Design review of a nanobody against single-stranded DNA-binding protein

A glutamine flanked by two leucines, in a strand near the C-terminus, marked the site on the target, single-stranded DNA-binding protein. The structures and binding outcomes described here all came from computational prediction, and none was measured.

Target sequence: MSNLRNRVQLIGHVGQDPEVKTLEGGRKVANITVATNDRYTNDKGEKVEQTEWHRLTAWGKTAELIEKYVTKGKEVAVEGKLTHRSYDDKNGEKRYITEVLISDLQLLGAK

Starting nanobody sequence: QVQLQESGGGLVQAGGSLRLSCAASGNTDSIYGMGWYRQAPGKEREFVAAISRGGSPYYADSVKGRFTISRDNAKNTVYLQMNSLKPEDTAVYYCASWNHDYWGQGTQVTVSS

This is the structural model for those sequences.
Amino acid sequence: MSNLRNRVQLIGHVGQDPEVKTLEGGRKVANITVATNDRYTNDKGEKVEQTEWHRLTAWGKTAELIEKYVTKGKEVAVEGKLTHRSYDDKNGEKRYITEVLISDLQLLGAK
Amino acid sequence: QVQLQESGGGLVQAGGSLRLSCAASGNTDSIYGMGWYRQAPGKEREFVAAISRGGSPYYADSVKGRFTISRDNAKNTVYLQMNSLKPEDTAVYYCASWNHDYWGQGTQVTVSS
Repeated sequence: MSNLRNRVQLIGHVGQDPEVKTLEGGRKVANITVATNDRYTNDKGEKVEQTEWHRLTAWGKTAELIEKYVTKGKEVAVEGKLTHRSYDDKNGEKRYITEVLISDLQLLGAK
Repeated sequence: QVQLQESGGGLVQAGGSLRLSCAASGNTDSIYGMGWYRQAPGKEREFVAAISRGGSPYYADSVKGRFTISRDNAKNTVYLQMNSLKPEDTAVYYCASWNHDYWGQGTQVTVSS
């Protein structure tokens, strides 16, 4: 059983070591990026590989596990949901961001 | 402390099927997802399939459509159904926890042409 109303699954490689913050009260938030590769043949018959970058966020226990186990270049499988938020940048301009809120993560790859 | 035990390996002809099992015991409350990996002689260990705590499956491209991963949470057991086996599937198959802290001893799968 799963939440099909808002469900994301990705397999890819972590782009940078996680950014982890500890908030007052000790709760953690972690941010990572994950690259996924798509392959297709264009209309000239050439094989093309395209990389998509995804921003991911985790809270609490999941963030703690990410801090402990996830590093740049690891292949991971991620499940979560899409979230959309805004923030004001340093110039006061409103910015919009789409992130995957992680509910499950596991390491893949050799090791 | 968690112990993982694989079973179900063996010798099979190309095109045949095998079902691997990975039973987890010990302090299994910390096990979220599980995965299968394989290593052929002289090659690096590679990812085969994984299943999340919630039952979401993930597959390497080389096995997609031929292998099916599943789990029985009541038995703390993960299964790998391997169909349409090819000689290149020959390897020792290992199960591992989601964070790679725990690995089984491996079970040999040999696919003859």

With each chain numbered sequentially, that glutamine was Gln106. In the starting model it hydrogen-bonded with the backbone of binder Met34, while binder Trp98 lay against target Leu65, Tyr69, Leu105 and Gln106. The binder's CDR2 loop reached target Ile11, Glu79 and Asp104, and its framework residues Tyr37 and Phe47 covered target Leu108. Each round was made from, and compared with, the working design, meaning the best so far.

Round 1 scored Tyr58Glu in CDR2 with Asp101Ser in CDR3. The verdict was a large predicted loss. Binder Tyr58 had rested on target Ile11 and Ala77, and binder Asp101 had hydrogen-bonded to target Tyr69. The variant could not be placed reliably. A carboxylate probably suited the nonpolar patch poorly, though either replacement could have been responsible.

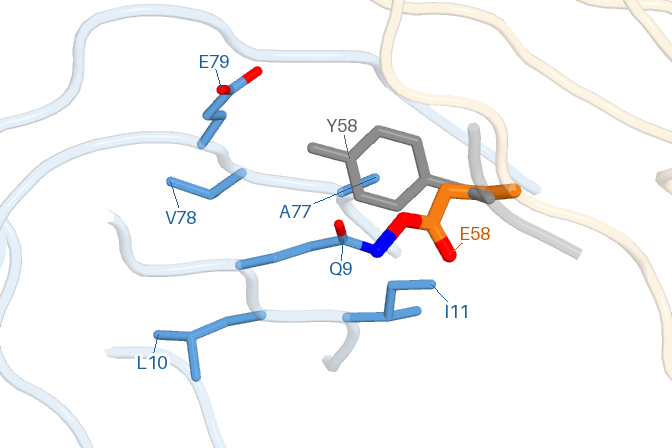
Tyr58Glu near target Ile11 and Ala77, with the old side chain gray, the new one orange and target residues blue. The close-ups each come from a single predicted structure, whose polar contacts are dashed; the text goes by what most predictions agree on, which may be fewer bonds.

Round 2 scored the variant with Gly33Ser in CDR1 and Tyr59Arg in CDR2; the computed verdict was detrimental. Binder Gly33 had only grazed target Gln106, whereas serine packed against it and hydrogen-bonded to target Asp104 and the Leu105 backbone. Binder position 59 made no lasting contact either way. The added contacts did not explain the loss.

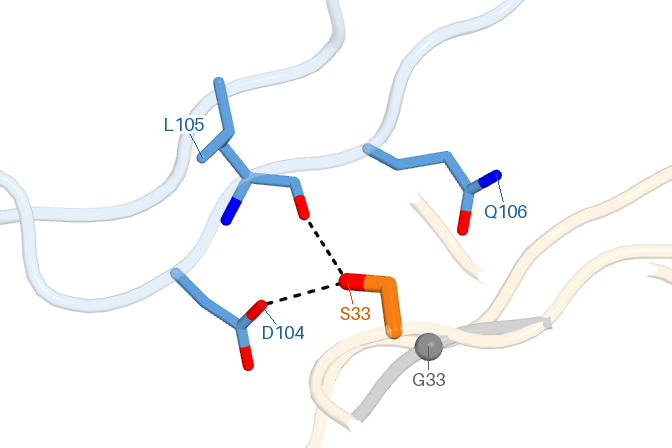
Gly33Ser beside target Asp104, Leu105 and Gln106.

Following Gly33Tyr in round 3, the complex was predicted to be far less stable. No dependable binding mode emerged. A bulky ring may not have fitted where glycine had approached target Gln106, and the starting sequence remained the working design.

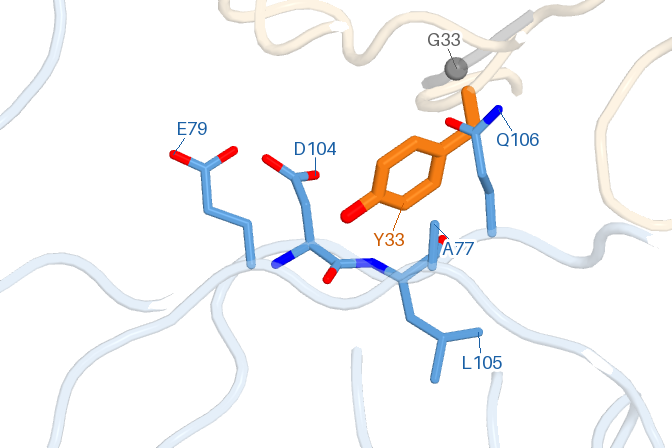
Gly33Tyr laid onto the earlier design's pose, near target Glu79, Asp104 and Gln106.

In round 4, Tyr58Phe rendered the binder more potent in the prediction. Without its hydroxyl, the ring kept target Ile11 and Ala77 and also reached Gln9 and Val78, suggesting that it settled better on this largely nonpolar surface. The backbones of binder Ile51 and Pro57 gained hydrogen bonds to target Gln106 and Gln9, respectively. Phe58 was carried forward.

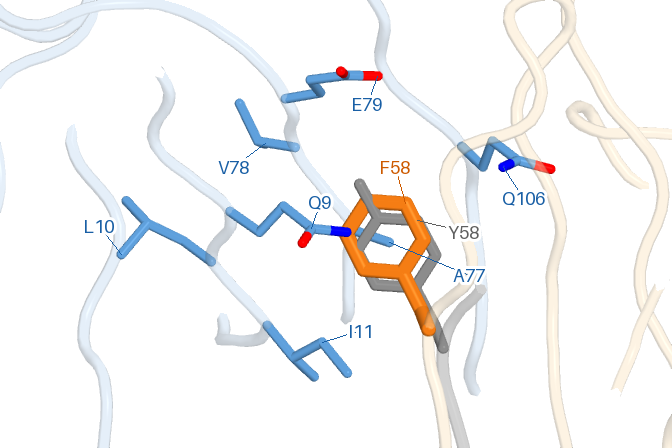
Tyr58Phe among target Gln9, Ile11, Ala77 and Val78.

Round 5 scored Phe58Tyr with His100Asp in CDR3. The verdict was a large predicted loss. Binder His100 had hydrogen-bonded to the backbone of target Leu107 and leaned on Leu107 and Leu108. The variant had no reliable pose, although tyrosine at 58 had allowed one before, so a negative charge beside those leucines probably added to the damage.

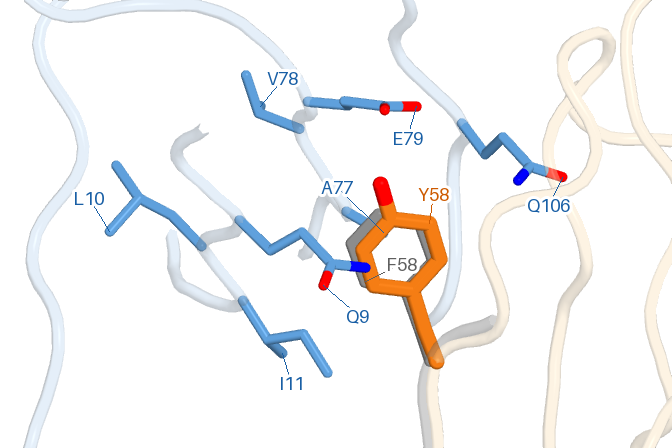
Phe58Tyr laid onto the earlier design's pose, near target Ile11 and Ala77.

Round 6 scored the variant with Tyr32Phe in CDR1 and Ile51Pro in CDR2; the modelled verdict was strongly detrimental. Binder Tyr32 had brushed target Lys61, and both new residues merely skimmed target Asp104. The binder shifted, losing the backbone bonds from its positions 34 and 51 to target Gln106. Proline, which lacks an amide hydrogen and constrains the backbone, was the likelier cause.

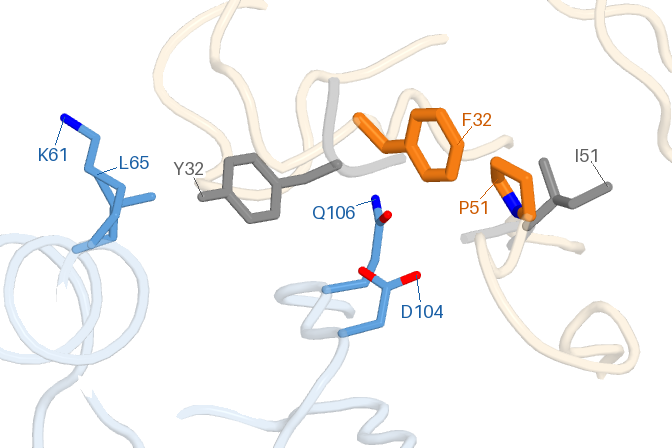
Tyr32Phe and Ile51Pro with target Lys61, Leu65, Asp104 and Gln106.

Following Trp98Phe in round 7, the modelled complex was less stable. The smaller CDR3 ring still met target Leu65, Tyr69 and Gln106, and the backbone pairing with target Leu107 survived, but contact with target Leu105 disappeared. The larger indole apparently filled this hydrophobic surface between helix and strand better, and Trp98 stayed.

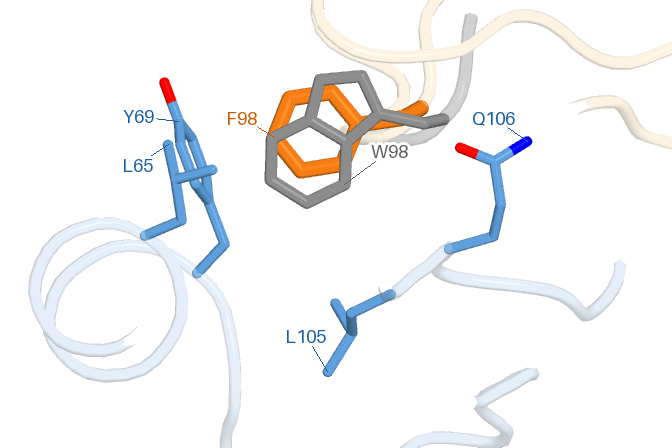
Trp98Phe against target Leu65, Tyr69, Leu105 and Gln106.

In round 8, Arg53Gly with Phe58Tyr, both in CDR2, left the binder with lower predicted potency. Glycine gave up the salt bridge to target Asp104. Tyrosine hydrogen-bonded to target Gln9 but no longer reached Val78. Since reversing round 4 was itself unfavorable, the cost of losing the salt bridge could not be separated out.

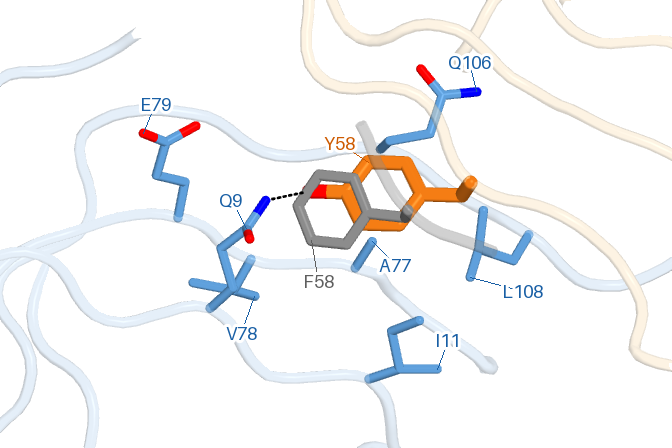
Phe58Tyr beside target Gln9, Ile11, Ala77 and Val78.

Round 9 scored Gly54Tyr with Phe58Arg, again in CDR2. The verdict was a large computed loss. Tyrosine traded glycine's backbone bond with target Met1 for packing against target Met1, Glu79 and Asp104. Arginine kept target Ile11, reached Leu108 and formed a salt bridge with Glu75, but left Gln9, Ala77 and Val78. The new charge pair may have been a poor exchange for aromatic packing.

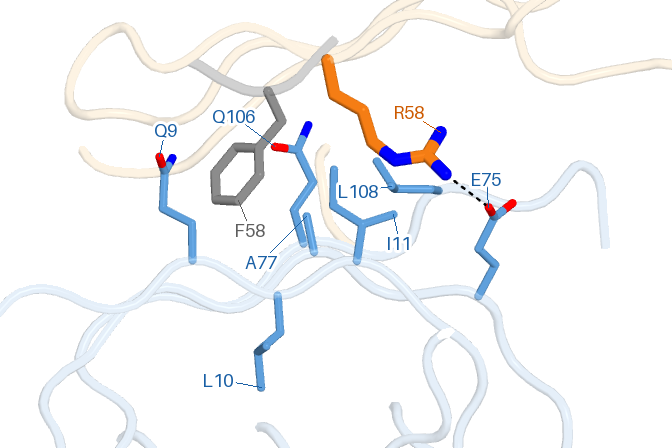
Phe58Arg with target Ile11, Glu75, Ala77 and Leu108.

Round 10 scored the Gly33Ala variant; the predicted verdict was strongly detrimental. One added methyl group near target Gln106 left the binder without a trustworthy placement. A side chain unable to hydrogen-bond may have been unwelcome beside that polar residue, but the contacts did not establish a cause.

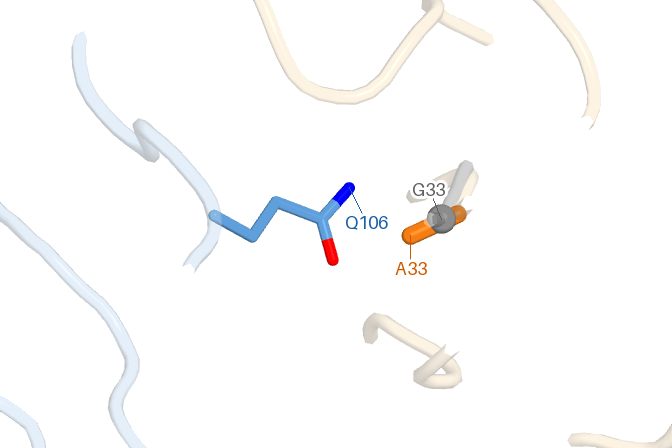
Gly33Ala next to target Gln106.

Following Ser52Val and Phe58Trp in round 11, the complex was computed to be much less stable. Binder Ser52, in CDR2, had hydrogen-bonded to target Glu79 and touched Asp104, and valine offered those carboxylates no hydroxyl. With no credible pose, that change could not be disentangled from the larger ring at binder position 58.

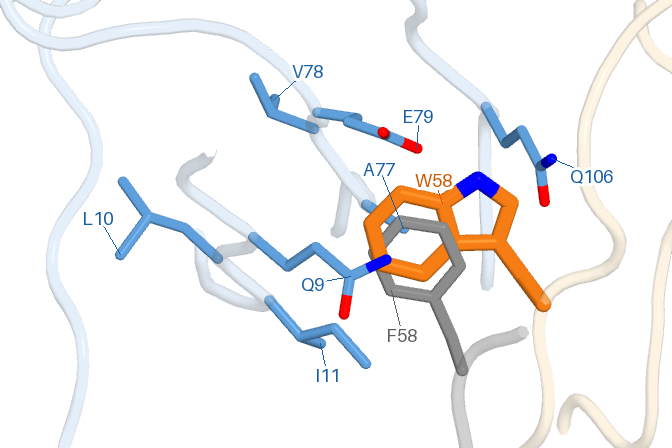
Phe58Trp near target Ile11, Ala77, Val78 and Glu79.

In round 12, His100Val made the binder less potent in the model. Valine touched target Gly109 but lost histidine's packing against target Leu107 and Leu108 and its bond to the Leu107 backbone. Binder Tyr37 also lost its bond to that backbone. Histidine seemed to supply a combination of reach and polarity that valine lacked.

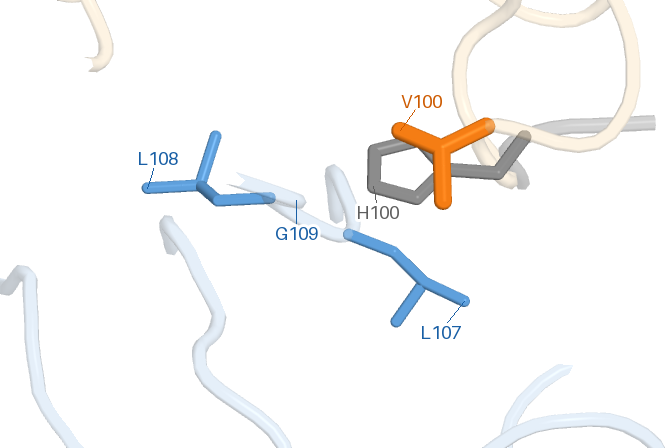
His100Val beside target Leu107, Leu108 and Gly109.

Round 13 scored Ser52Val with Asp101Leu. The verdict was a large predicted loss. The old side chains had hydrogen-bonded to target Glu79 and Tyr69, respectively, which neither new one could do, and no convincing pose formed. Val52 had now appeared in both this setback and that of round 11, though never alone.

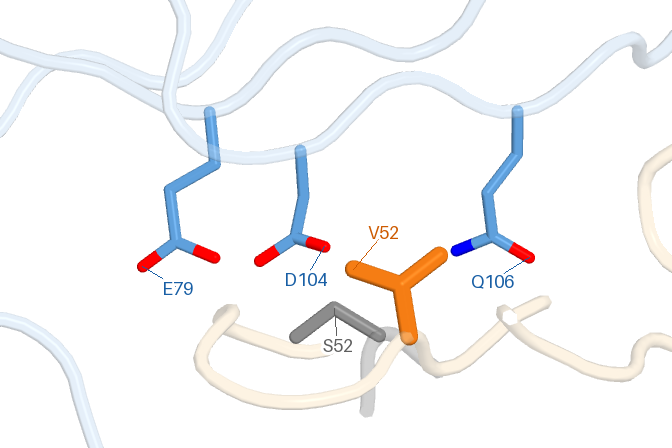
Ser52Val laid onto the earlier design's pose, near target Glu79, Asp104 and Gln106.

Round 14 scored the variant with Gly33Ile and Phe58Leu; the computed verdict was strongly detrimental. The binder's position was again uncertain. Isoleucine put a nonpolar group near target Gln106, as alanine had, while leucine removed the flat ring from target Ile11 and Ala77. Either could have mattered, and the working design still carried only Tyr58Phe.

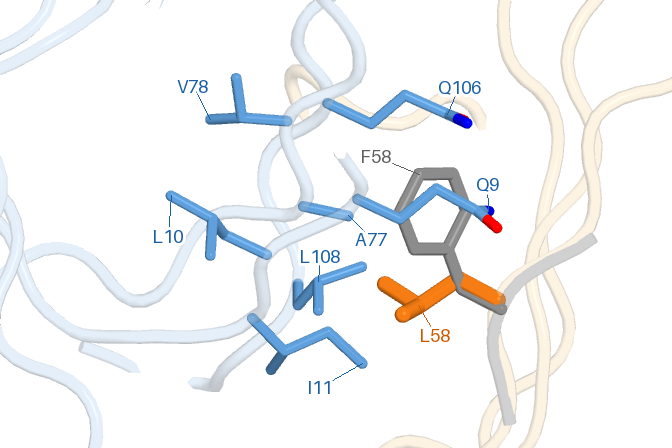
Phe58Leu laid onto the earlier design's pose, near target Ile11, Ala77 and Val78.

Following Gly33Ser and Phe58Trp in round 15, the predicted complex was more stable. Where glycine had hardly engaged, binder Ser33 hydrogen-bonded to target Gln106 and the Leu105 backbone, and through its own backbone to target Asp104. Tryptophan kept target Ile11, Ala77 and Val78, exchanged Gln9 for Glu79, and bonded to the Val78 backbone, presumably through its indole NH. Both were carried forward and shared the credit. Each had lost earlier in another pairing, which suggested that their effects depended on the accompanying residues.

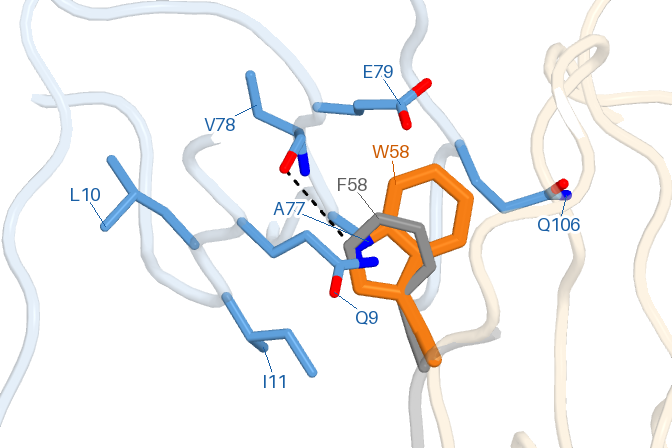
Phe58Trp among target Ile11, Ala77, Val78 and Glu79.

In round 16, Thr28Ile in CDR1 with Ser56His in CDR2 raised the binder's expected potency. Histidine dropped serine's hydrogen bond to target Ser2, but kept those to target Arg7 and Glu79 and added packing against both. Binder position 28 had no persistent contact before or after, making histidine the more plausible, though unproven, contributor. Both entered the working design.

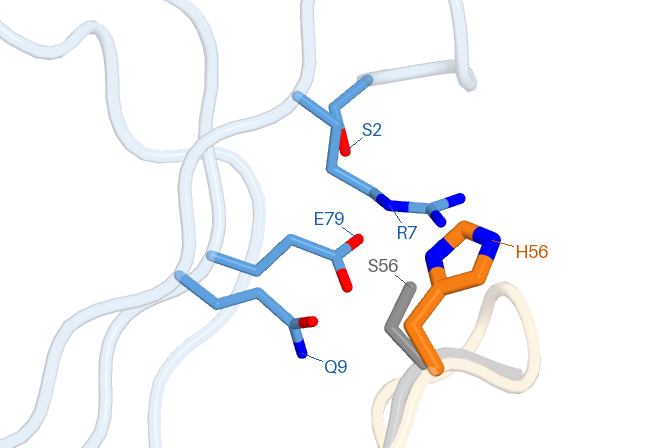
Ser56His with target Ser2, Arg7, Gln9 and Glu79.

Round 17 scored Gly35Val in CDR1 with Asp101Ser. The verdict was a large modelled loss. Valine pressed against target Gln106, which glycine had scarcely met, and binder Met34 and Tyr37 lost their hydrogen bonds to it. Serine gave up aspartate's bond and packing with target Tyr69. Crowding of the glutamine and a looser hold on the helix could both have contributed.

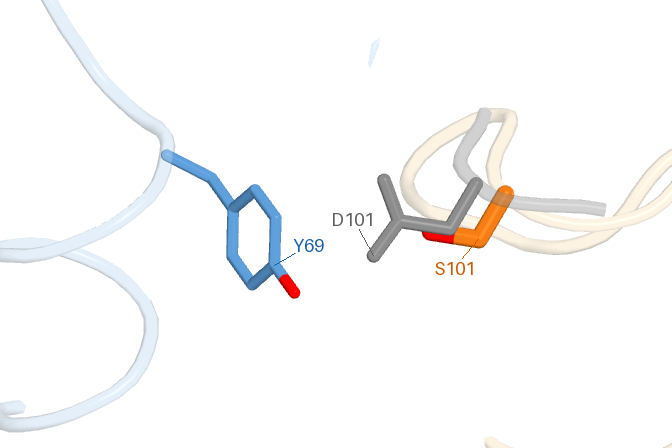
Asp101Ser beside target Tyr69.

Round 18 scored the variant with Ser33Arg and Trp58Phe; the predicted verdict was detrimental. Arginine formed a salt bridge with target Asp104 but forfeited serine's hydrogen bonds along the strand, and phenylalanine lost the bond to target Val78. Binder Tyr32 also let go of target Thr62, Leu65 and Asp104. The salt bridge apparently did not make up for these losses, and neither replacement was kept.

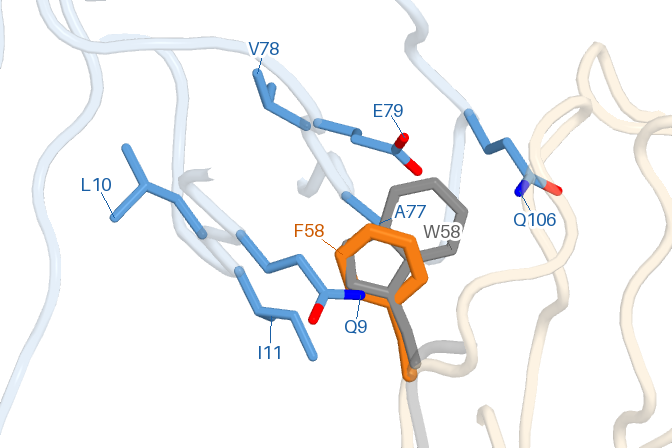
Trp58Phe near target Gln9, Ile11, Ala77 and Val78.

The best design was that of round 16, carrying Thr28Ile, Gly33Ser, Ser56His and Tyr58Trp. It was predicted to bind far better than the starting nanobody, with a confidently modelled interface.

Final sequence: QVQLQESGGGLVQAGGSLRLSCAASGNIDSIYSMGWYRQAPGKEREFVAAISRGGHPWYADSVKGRFTISRDNAKNTVYLQMNSLKPEDTAVYYCASWNHDYWGQGTQVTVSS

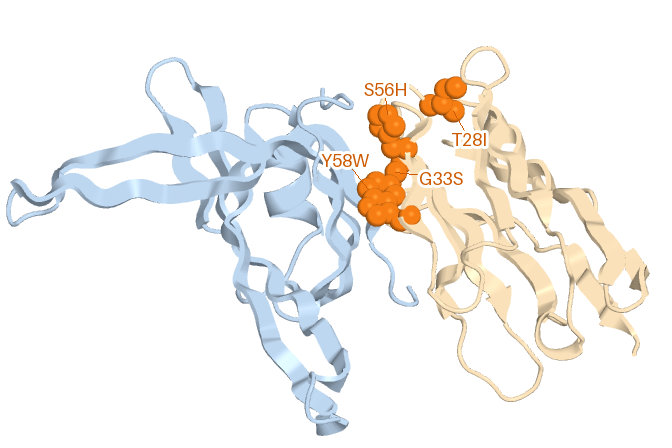
The whole final complex, with the target pale blue, the binder pale orange and the side chains that differ from the start as orange spheres.

Overall, the predictions favored a binder that hydrogen-bonded along the target strand from Asp104 to Leu107 and covered the neighboring nonpolar surfaces with large aromatic rings. Binder position 98 preferred tryptophan to phenylalanine against target Leu65, Tyr69 and Leu105. Binder position 58, over target Ile11, Ala77 and Val78, preferred phenylalanine to tyrosine, and did best as tryptophan paired with a small hydrogen-bonding serine at 33.

Around that core, the favored design used polar side chains: binder Ser52 and His56 at target Glu79, binder Arg53 at target Asp104, binder His100 at the target Leu107 backbone, and binder Asp101 at target Tyr69. Single replacements argued against alanine or tyrosine at binder position 33 and valine at 100. Less directly, from paired replacements, the predictions favored avoiding charged or aliphatic residues at 58, proline at 51, added bulk at 35, and nonpolar side chains at 52 and 101.